# A nanobody against the cell shape protein CcmA

The target, cell shape determination protein CcmA from Chloroflexota (possibly a single domain of it): MFQLFRRKQLALEHIETVIGPNTSFEGHLKCDGNIRIDGVCHAGTIETLGNVVVAHDGRVMANIIAENVSVAGEVHGAIFARGRLEILSTGRVLGDVQVSNFYKDDGAILSGNLVMKGQQEALLQLETAQGILPSHENT

The starting binder, a nanobody numbered sequentially along its chain: EVQLVESGGGQVETGGSLRLSCQASGSLPDDTWMAWFRQRPGKEREFVATIDWEDGTTTYGSSVKGRFTISRDNAKSTVYLQMNSLKPEDTAVYYCYAYDSKSMSWGQGTQVTVSS

Folding the sequences together gives this model.
């Protein structure tokens, strides 16, 4: 069987900060490295130049600002990813999201506005393709 | 290292307008996102609006969409927030924010108070 699990949670090779499963953090967290959240974070903002993984049991009631974000747990707050947001099948995001790329598994929940960089360019290409252009069948 | 200085805050009546400015201390990298966040009394800091420094793409929080406009002047390294149709619930400290691949910077904030 080679039905590879194409649902690939973002791997963090060099983790600067871990909020462990028995930890409740309140406040503003700032670092330059990768963050893994297995516990509870609330009140404020989690910001990094690196990546954020909200693991299955992670619960975040805060804003997240990062390069890439992967959510298998729960986020109540805005997500600002310069690169990609992925929401895995158990993930729940309640808040507005601004990202460059978006991926969502079956069963994942996003309740809020999603804005992607380049969204206007995608809409323009769709309008152009709707038949304003001449058919390739013209001679 | 970028320093951000907000200005333009103050007190205004319900239904009024204010324009906030945020000036960066130097040239901003092309991959910068500029944003406004706010913190209402007793609430957590929340997203208000963003602008991509290079291409001008904007995003707004649902509570301000249609009333607030973010804009930029690249030559002056400045971001603006035009706030129209202000409501008492817009009372907050407004923070300017800049994020790029190498740095994260917050301003010190400017107070906006909307009276009934």
């Amino acid at each position: 069987m080679f039905q590879l699990f194409r649902r690939k949670q973002l791997a963090l090779e060099h983790i600067e900060t871990v909020i462990g499963p028995n930890t409740s953090f309140e406040g503003h967290l700032k670092c330059d490295g990768n963050i893994r959240i297995d516990g509870v974070c609330h009140a404020g903002t989690i910001e990094t130049l690196g990546n954020v993984v909200v693991a299955h049991d992670g619960r975040v009631m805060a804003n997240i600002i990062a390069e890439n974000v992967s959510v298998a747990g729960e986020v109540h707050g805005a997500i600002f990813a310069r690169g990609r947001l992925e929401i895995l099948s158990t993930g729940r995001v309640l808040g507005d999201v601004q990202v460059s790329n978006f991926y969502k598994d079956d069963g994942a929940i996003l309740s809020g506005n999603l804005v992607m960089k380049g969204q206007q360019e995608a809409l323009l290409q769709l309008e152009t393709a709707q038949g304003i252009l001449p058919s390739h069948e013209n001679t | 290292e970028v320093q951000l200085v907000e200005s333009g805050g103050g007190q205004v009546e319900t239904g009024g307008s204010l324009r906030l400015s945020c000036q960066a201390s130097g040239s901003l990298p092309d991959d910068t996102w500029m944003a406004w966040f706010r913190q209402r009394p007793g609430k957590e800091r929340e997203f208000v609006a963003t602008i991509d420094w290079e291409d001008g793409t904007t995003t707004y929080g649902s509570s301000v969409k249609g009333r607030f406009t973010i804009s930029r002047d690249n030559a002056k390294s400045t971001v603006y927030l035009q706030m129209n149709s202000l409501k008492p619930e817009d009372t907050a400290v407004y923070y300017c924010y800049a994020y790029d691949s190498k740095s994260m910077s917050w301003g010190q904030g400017t107070q906006v108070t909307v009276s009934s």

The site lies mainly on the target's strands and adjoining loops, where hydrophobic Leu49, Ile65 and Phe80 sit among polar Glu47, Arg82, Gln98 and Lys117. The nanobody meets it with its three complementarity-determining loops (CDR1, CDR2 and CDR3) and part of its framework. All structures and outcomes here are computed predictions, and none comes from an experiment. Each variant is compared with the parent sequence, meaning the best design so far, and every swap is in the binder.

1. The first variant changes Asp52 to Leu and Thr59 to Lys, both in CDR2. Asp52 forms a salt bridge with the target's Lys117, and Thr59 hydrogen-bonds to the target's Gln98. The modelled interface deteriorates sharply, and no reliable bound arrangement emerges. Losing either polar link could be responsible.

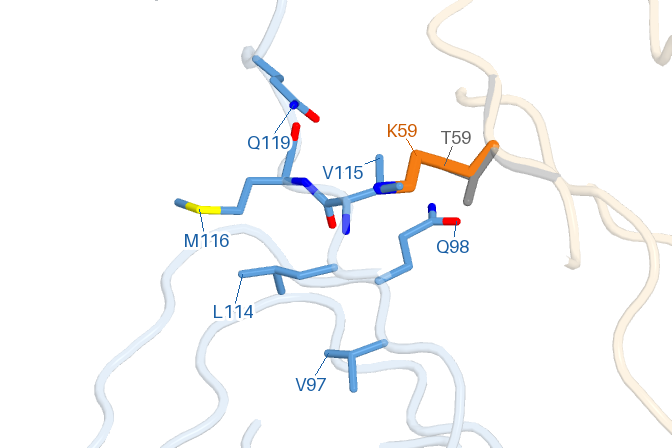
Thr59 to Lys, overlaid on the parent's pose near Gln98 and Val115, with the old side chain gray, the new one orange and target residues blue. Each close-up shows one of several predicted models, with close polar atoms joined by dashes; the text counts only contacts that most of the models share.

2. Asp52 to Leu is now made alone, replacing the carboxylate that pairs with the target's Lys117. The variant is far inferior by the score and cannot be placed with confidence. This parent appears to depend on the salt bridge. Since this swap is damaging enough by itself, the first variant says little about Lys59.

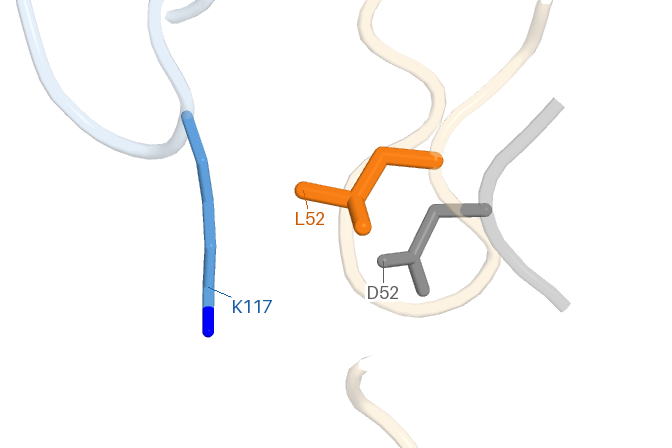
Asp52 to Leu, with the target's Lys117.

3. Pro29 to Ser in CDR1 accompanies Tyr99 to Ile in CDR3. Pro29 makes no lasting contact, whereas Tyr99 hydrogen-bonds to the target backbone at Thr48 and Glu67 and rests against Leu49, Ile65, Ala66 and Arg82. The pair is predicted to weaken binding greatly, leaving the docking uncertain. Loss of the tyrosine's ring and hydroxyl is the likelier cause, though the serine may also alter its loop.

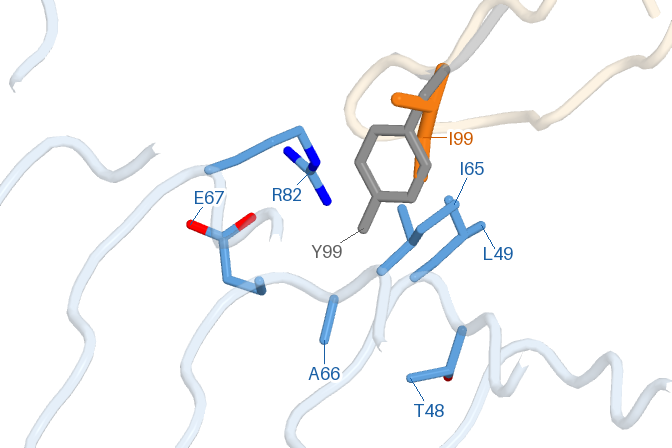
Tyr99 to Ile, among the target's Thr48, Leu49, Ile65, Ala66, Glu67 and Arg82.

4. This variant swaps Thr50 to Met in CDR2 and Ser101 to Lys in CDR3. Thr50 lies against the target's Phe80 and hydrogen-bonds to Gln98, while Ser101 only grazes Leu49 and Arg82. By the score it is much inferior, with no dependable model of the complex. Methionine may crowd the interface, or lysine may be repelled by Arg82.

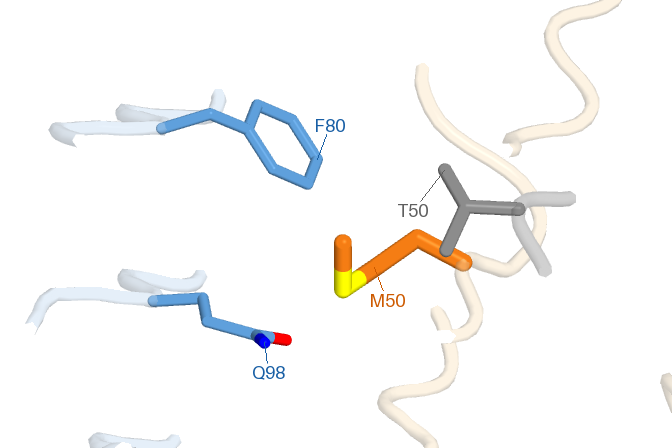
Thr50 to Met, beside the target's Phe80 and Gln98.

5. Thr59 to Asp puts a charge in place of the CDR2 residue that hydrogen-bonds to the target's Gln98. Predicted binding weakens severely, and the nanobody finds no well-defined position. A carboxylate is costly to strip of water and probably cannot reproduce the threonine's bond.

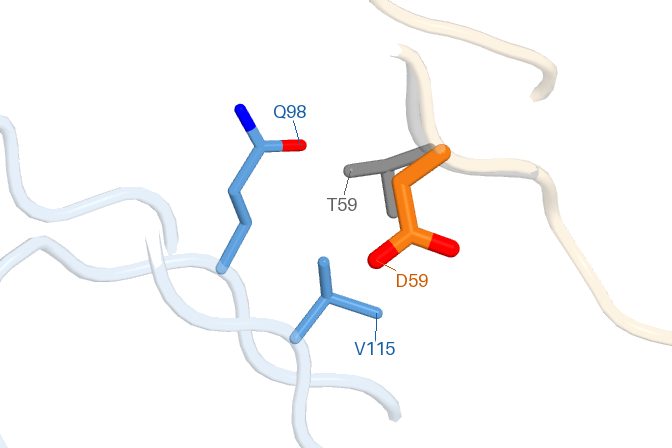
Thr59 to Asp, overlaid on the parent's pose near the target's Gln98 and Val115.

6. Leu28 to Ile in CDR1 is paired with Thr50 to Gly. Leu28 has no steady partner on the target, while Thr50 touches Phe80 and bonds to Gln98. The modelled interface improves greatly, and this variant becomes the parent sequence. Ile28 stays out of contact and Gly50 merely brushes Gln98, but other binder residues shift. Trp33 now hydrogen-bonds to Gln98, Thr57 bonds to the backbone of Gly118, and Tyr99 reaches Phe80, which Phe47 leaves. Removing the side chain at 50 plausibly lets the surfaces settle together, although neither swap is tested alone.

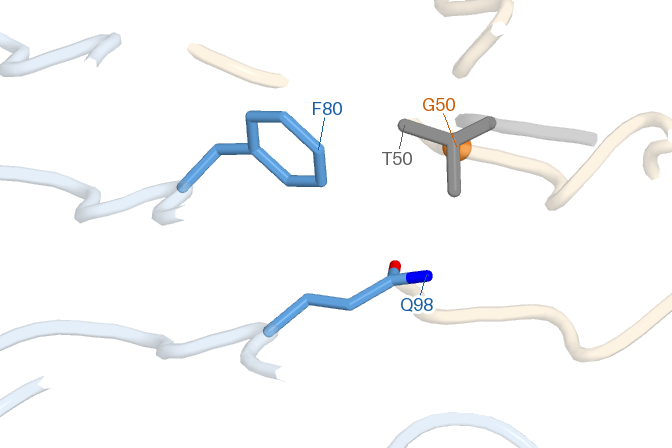
Thr50 to Gly, beside the target's Phe80 and Gln98.

7. Next come Thr57 to Tyr in CDR2 and Tyr97 to Met in CDR3. Thr57 bonds to the backbone of the target's Gly118, and Tyr97 bonds to Glu47 while packing against it and Ile65. The result is far inferior by the score, and its binding mode is unresolved. Methionine cannot supply the tyrosine's hydrogen bond, and a large ring at 57 may not fit, so either swap could account for the loss.

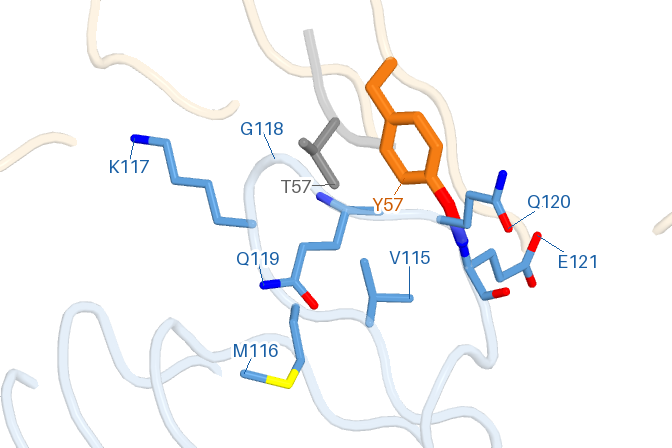
Thr57 to Tyr, along the target segment from Val115 to Glu121.

8. Thr59 to Pro replaces a residue that, in this parent, bonds to the target's Gln98 and also packs against it and Val115. The modelled interface deteriorates badly, with no trustworthy placement. Proline lacks the hydroxyl and constrains the backbone. Taken with the aspartate variant, this suggests that a small, neutral hydrogen-bonding side chain suits the position.

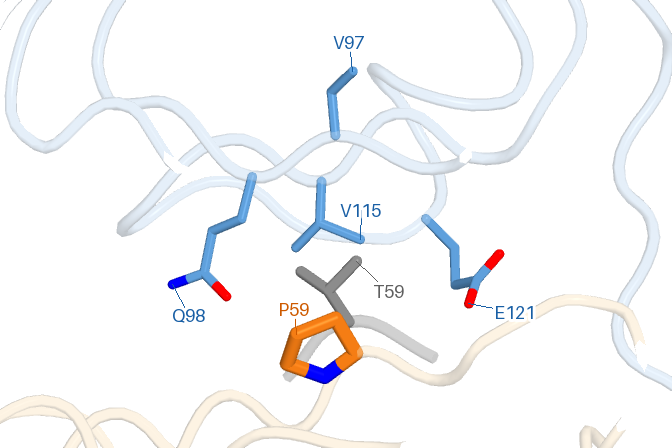
Thr59 to Pro, near the target's Val97, Gln98, Val115 and Glu121.

9. Asp52 to Leu is made in the parent carrying Ile28 and Gly50, where the aspartate still pairs with the target's Lys117. The swap is predicted to strengthen binding and is carried forward. Leu52 packs against Phe80, Gln98 and Lys117, trading the salt bridge for broader nonpolar contact. The same swap is very costly in the starting design, so its value depends on context. Perhaps the space opened at position 50 lets leucine reach Phe80.

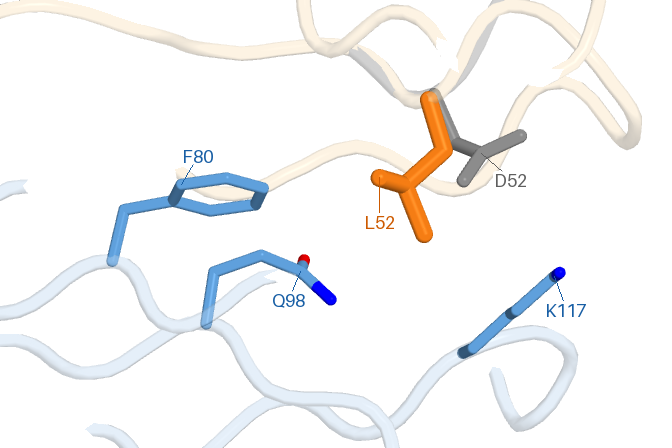
Asp52 to Leu, with the target's Phe80, Gln98 and Lys117.

10. Tyr99 to Phe removes only the hydroxyl from a ring that bonds to the target backbone at Thr48 and Glu67 and packs widely from Leu49 to Phe80 and Arg82. The variant is inferior by the score. Phe99 keeps all the packing partners but loses the hydrogen bonds, which points to a contribution from the hydroxyl itself.

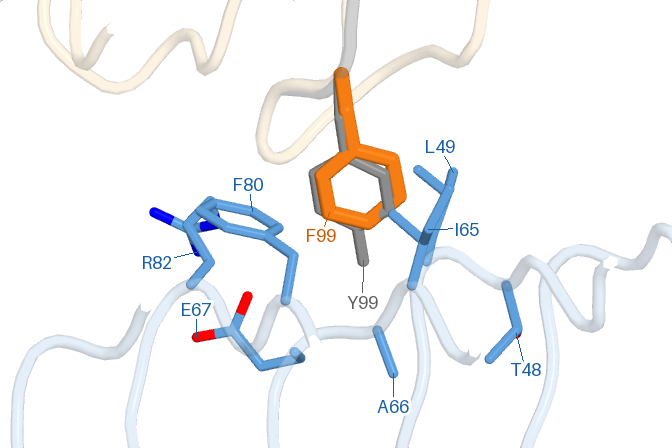
Tyr99 to Phe, among the target's Thr48, Leu49, Ile65, Ala66, Glu67, Phe80 and Arg82.

11. Tyr97 to Ser shortens the side chain that bonds to the target's Glu47 and covers Ile65. A large weakening of binding is predicted, and no convincing complex forms. Serine retains a hydroxyl, but probably holds it too far from Glu47, and it has no ring to lay on Ile65.

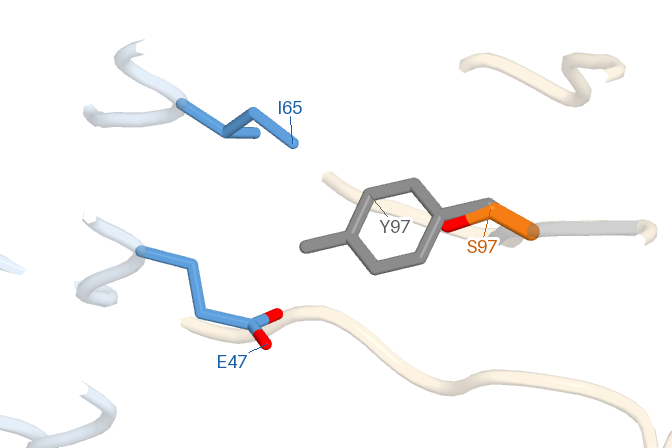
Tyr97 to Ser, overlaid on the parent's pose beside the target's Glu47 and Ile65.

12. Thr57 to Val puts a methyl group in place of the hydroxyl on the residue that bonds to the backbone of the target's Gly118. The modelled interface deteriorates. Val57 packs against Gly118 and Gln119, and its own backbone bonds to Gln98, but the bond to Gly118 is gone. As the side chains are alike in shape, that lost bond is the likely cost.

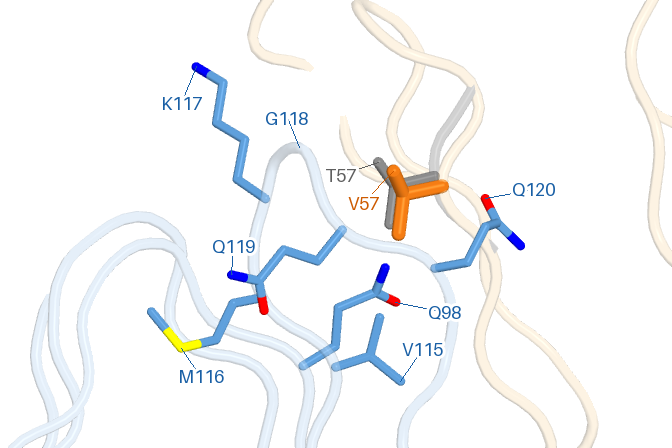
Thr57 to Val, near the target's Gln98 and the segment from Val115 to Gln120.

13. Thr58 to Val in CDR2 is combined with Tyr97 to Phe. Thr58 only skims the target's Val115 and Gln120, while Tyr97 engages Glu47 and Ile65. By the score, the variant is far inferior. Val58 remains marginal, and Phe97 keeps Ile65 but loses Glu47. The change spreads through the binder: Leu52 leaves Phe80 and Gln98, Trp33 moves from Ile65 to pack against Gln98, and Phe37 and Phe47 meet Phe80. The bond to Glu47 may hold the whole interface in register, though the valine could play a part.

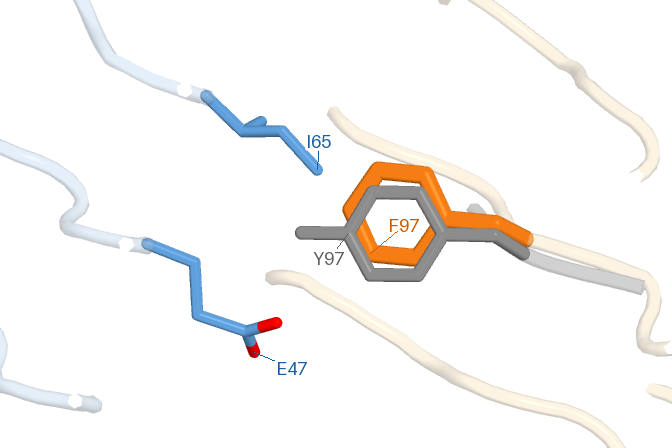
Tyr97 to Phe, beside the target's Glu47 and Ile65.

14. This variant returns Leu52 to Asp and changes Ser101 to Asp. Leu52 lies against the target's Phe80, Gln98 and Lys117, and Ser101 is at the fringe of Leu49 and Arg82. The pair is predicted to weaken binding. Asp52 regains its salt bridge but gives up Phe80 and Gln98, while Asp101 forms no salt bridge with Arg82. This agrees with the preference for leucine seen in variant 9.

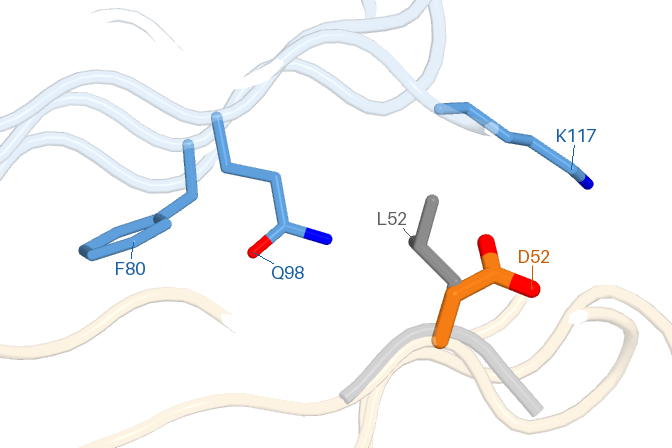
Leu52 to Asp, with the target's Phe80, Gln98 and Lys117.

15. Ser103 to Phe places an aromatic ring at a CDR3 position that lightly touches the target's Leu49. The modelled interface deteriorates steeply, and the nanobody's position becomes uncertain. So slight a contact does not explain the loss, but the ring may crowd the target or reshape the loop.

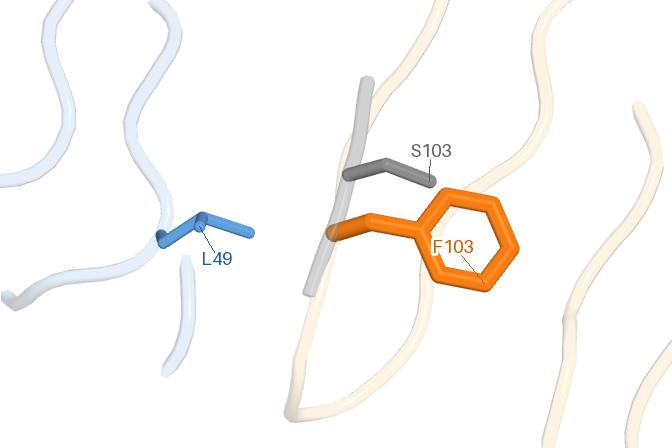
Ser103 to Phe, near the target's Leu49.

16. Glu54 to Asp and Thr58 to Val are made together in CDR2. Glu54 forms a salt bridge with the target's Lys117, and Thr58 sits at the edge of Val115 and Gln120. The variant is superior by the score and becomes the parent sequence. Asp54 keeps the salt bridge, and Val58 is still peripheral. Elsewhere in the binder, Asp55 now packs against Lys117 and Ser62 hydrogen-bonds to the target's Asp96. A shorter acid may draw the loop closer, but the credit cannot be assigned to either swap. Finding Val58 tolerated here also makes Phe97 the likelier liability in variant 13.

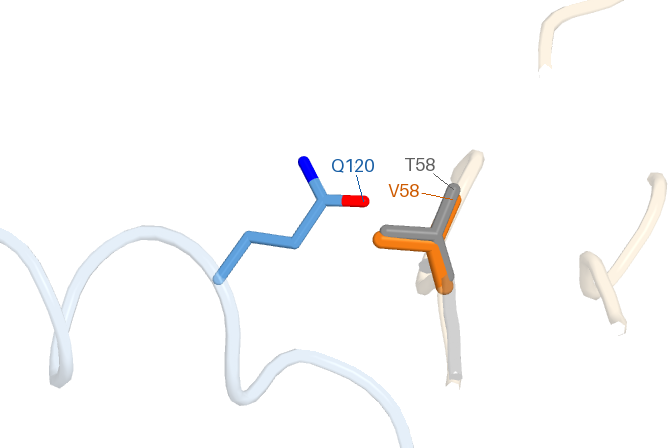
Thr58 to Val, near the target's Gln120.

17. Asp54 to Gln is paired with Ser101 to Asn. Asp54 holds the salt bridge to the target's Lys117, while Ser101 has only glancing contact with Leu49 and Arg82. The modelled interface deteriorates markedly and yields no credible docking. With leucine at 52, neutralizing position 54 removes the remaining salt bridge to Lys117. That is a plausible cause, although an effect of Asn101 cannot be excluded.

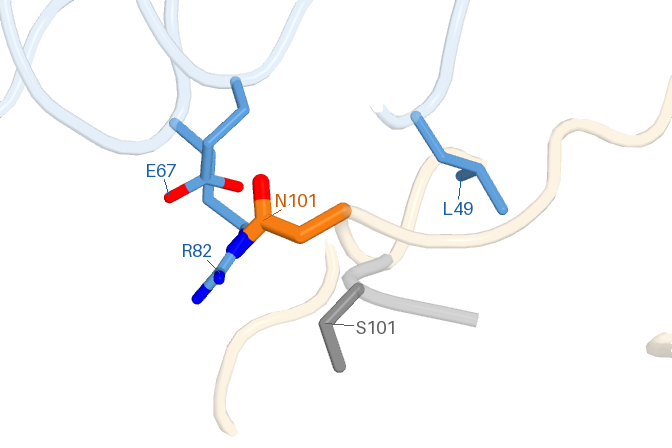
Ser101 to Asn, overlaid on the parent's pose near the target's Leu49, Glu67 and Arg82.

The best design overall is variant 16, which carries Leu28 to Ile, Thr50 to Gly, Asp52 to Leu, Glu54 to Asp and Thr58 to Val. It is far superior to the starting design by the score, and its interface is predicted with confidence.

Its sequence: EVQLVESGGGQVETGGSLRLSCQASGSIPDDTWMAWFRQRPGKEREFVAGILWDDGTVTYGSSVKGRFTISRDNAKSTVYLQMNSLKPEDTAVYYCYAYDSKSMSWGQGTQVTVSS

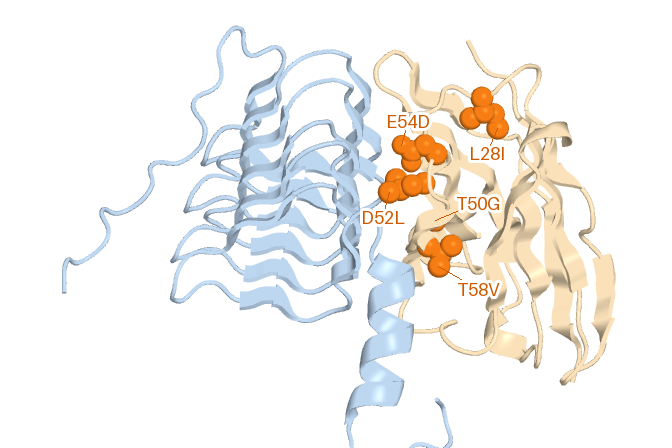
The whole final complex, with the target pale blue, the binder pale orange and the side chains that differ from the start as orange spheres.

Against this target, the predictions favor aromatic packing secured by well-placed hydroxyls. In CDR3, binder position 97 calls for tyrosine to span the target's Glu47 and Ile65. Position 99 also calls for tyrosine, covering Leu49, Ile65 and Phe80 while bonding to the backbone at Thr48 and Glu67. The binder's Trp33, Met104 and Trp106 support this region in the model, though none is varied.

In CDR2, the predictions favor threonine at 57 for the backbone of the target's Gly118, threonine at 59 for Gln98, and an acid at 54 for Lys117. Leucine at 52 is preferred for packing against Phe80, but only in designs that already carry Gly50 and Ile28. The changes to avoid are removing or displacing the hydroxyls at 57, 59, 97 and 99, adding a bulky ring at 103 and, less certainly, enlarging position 50, replacing Ser101 or leaving the target's Lys117 without an acidic partner.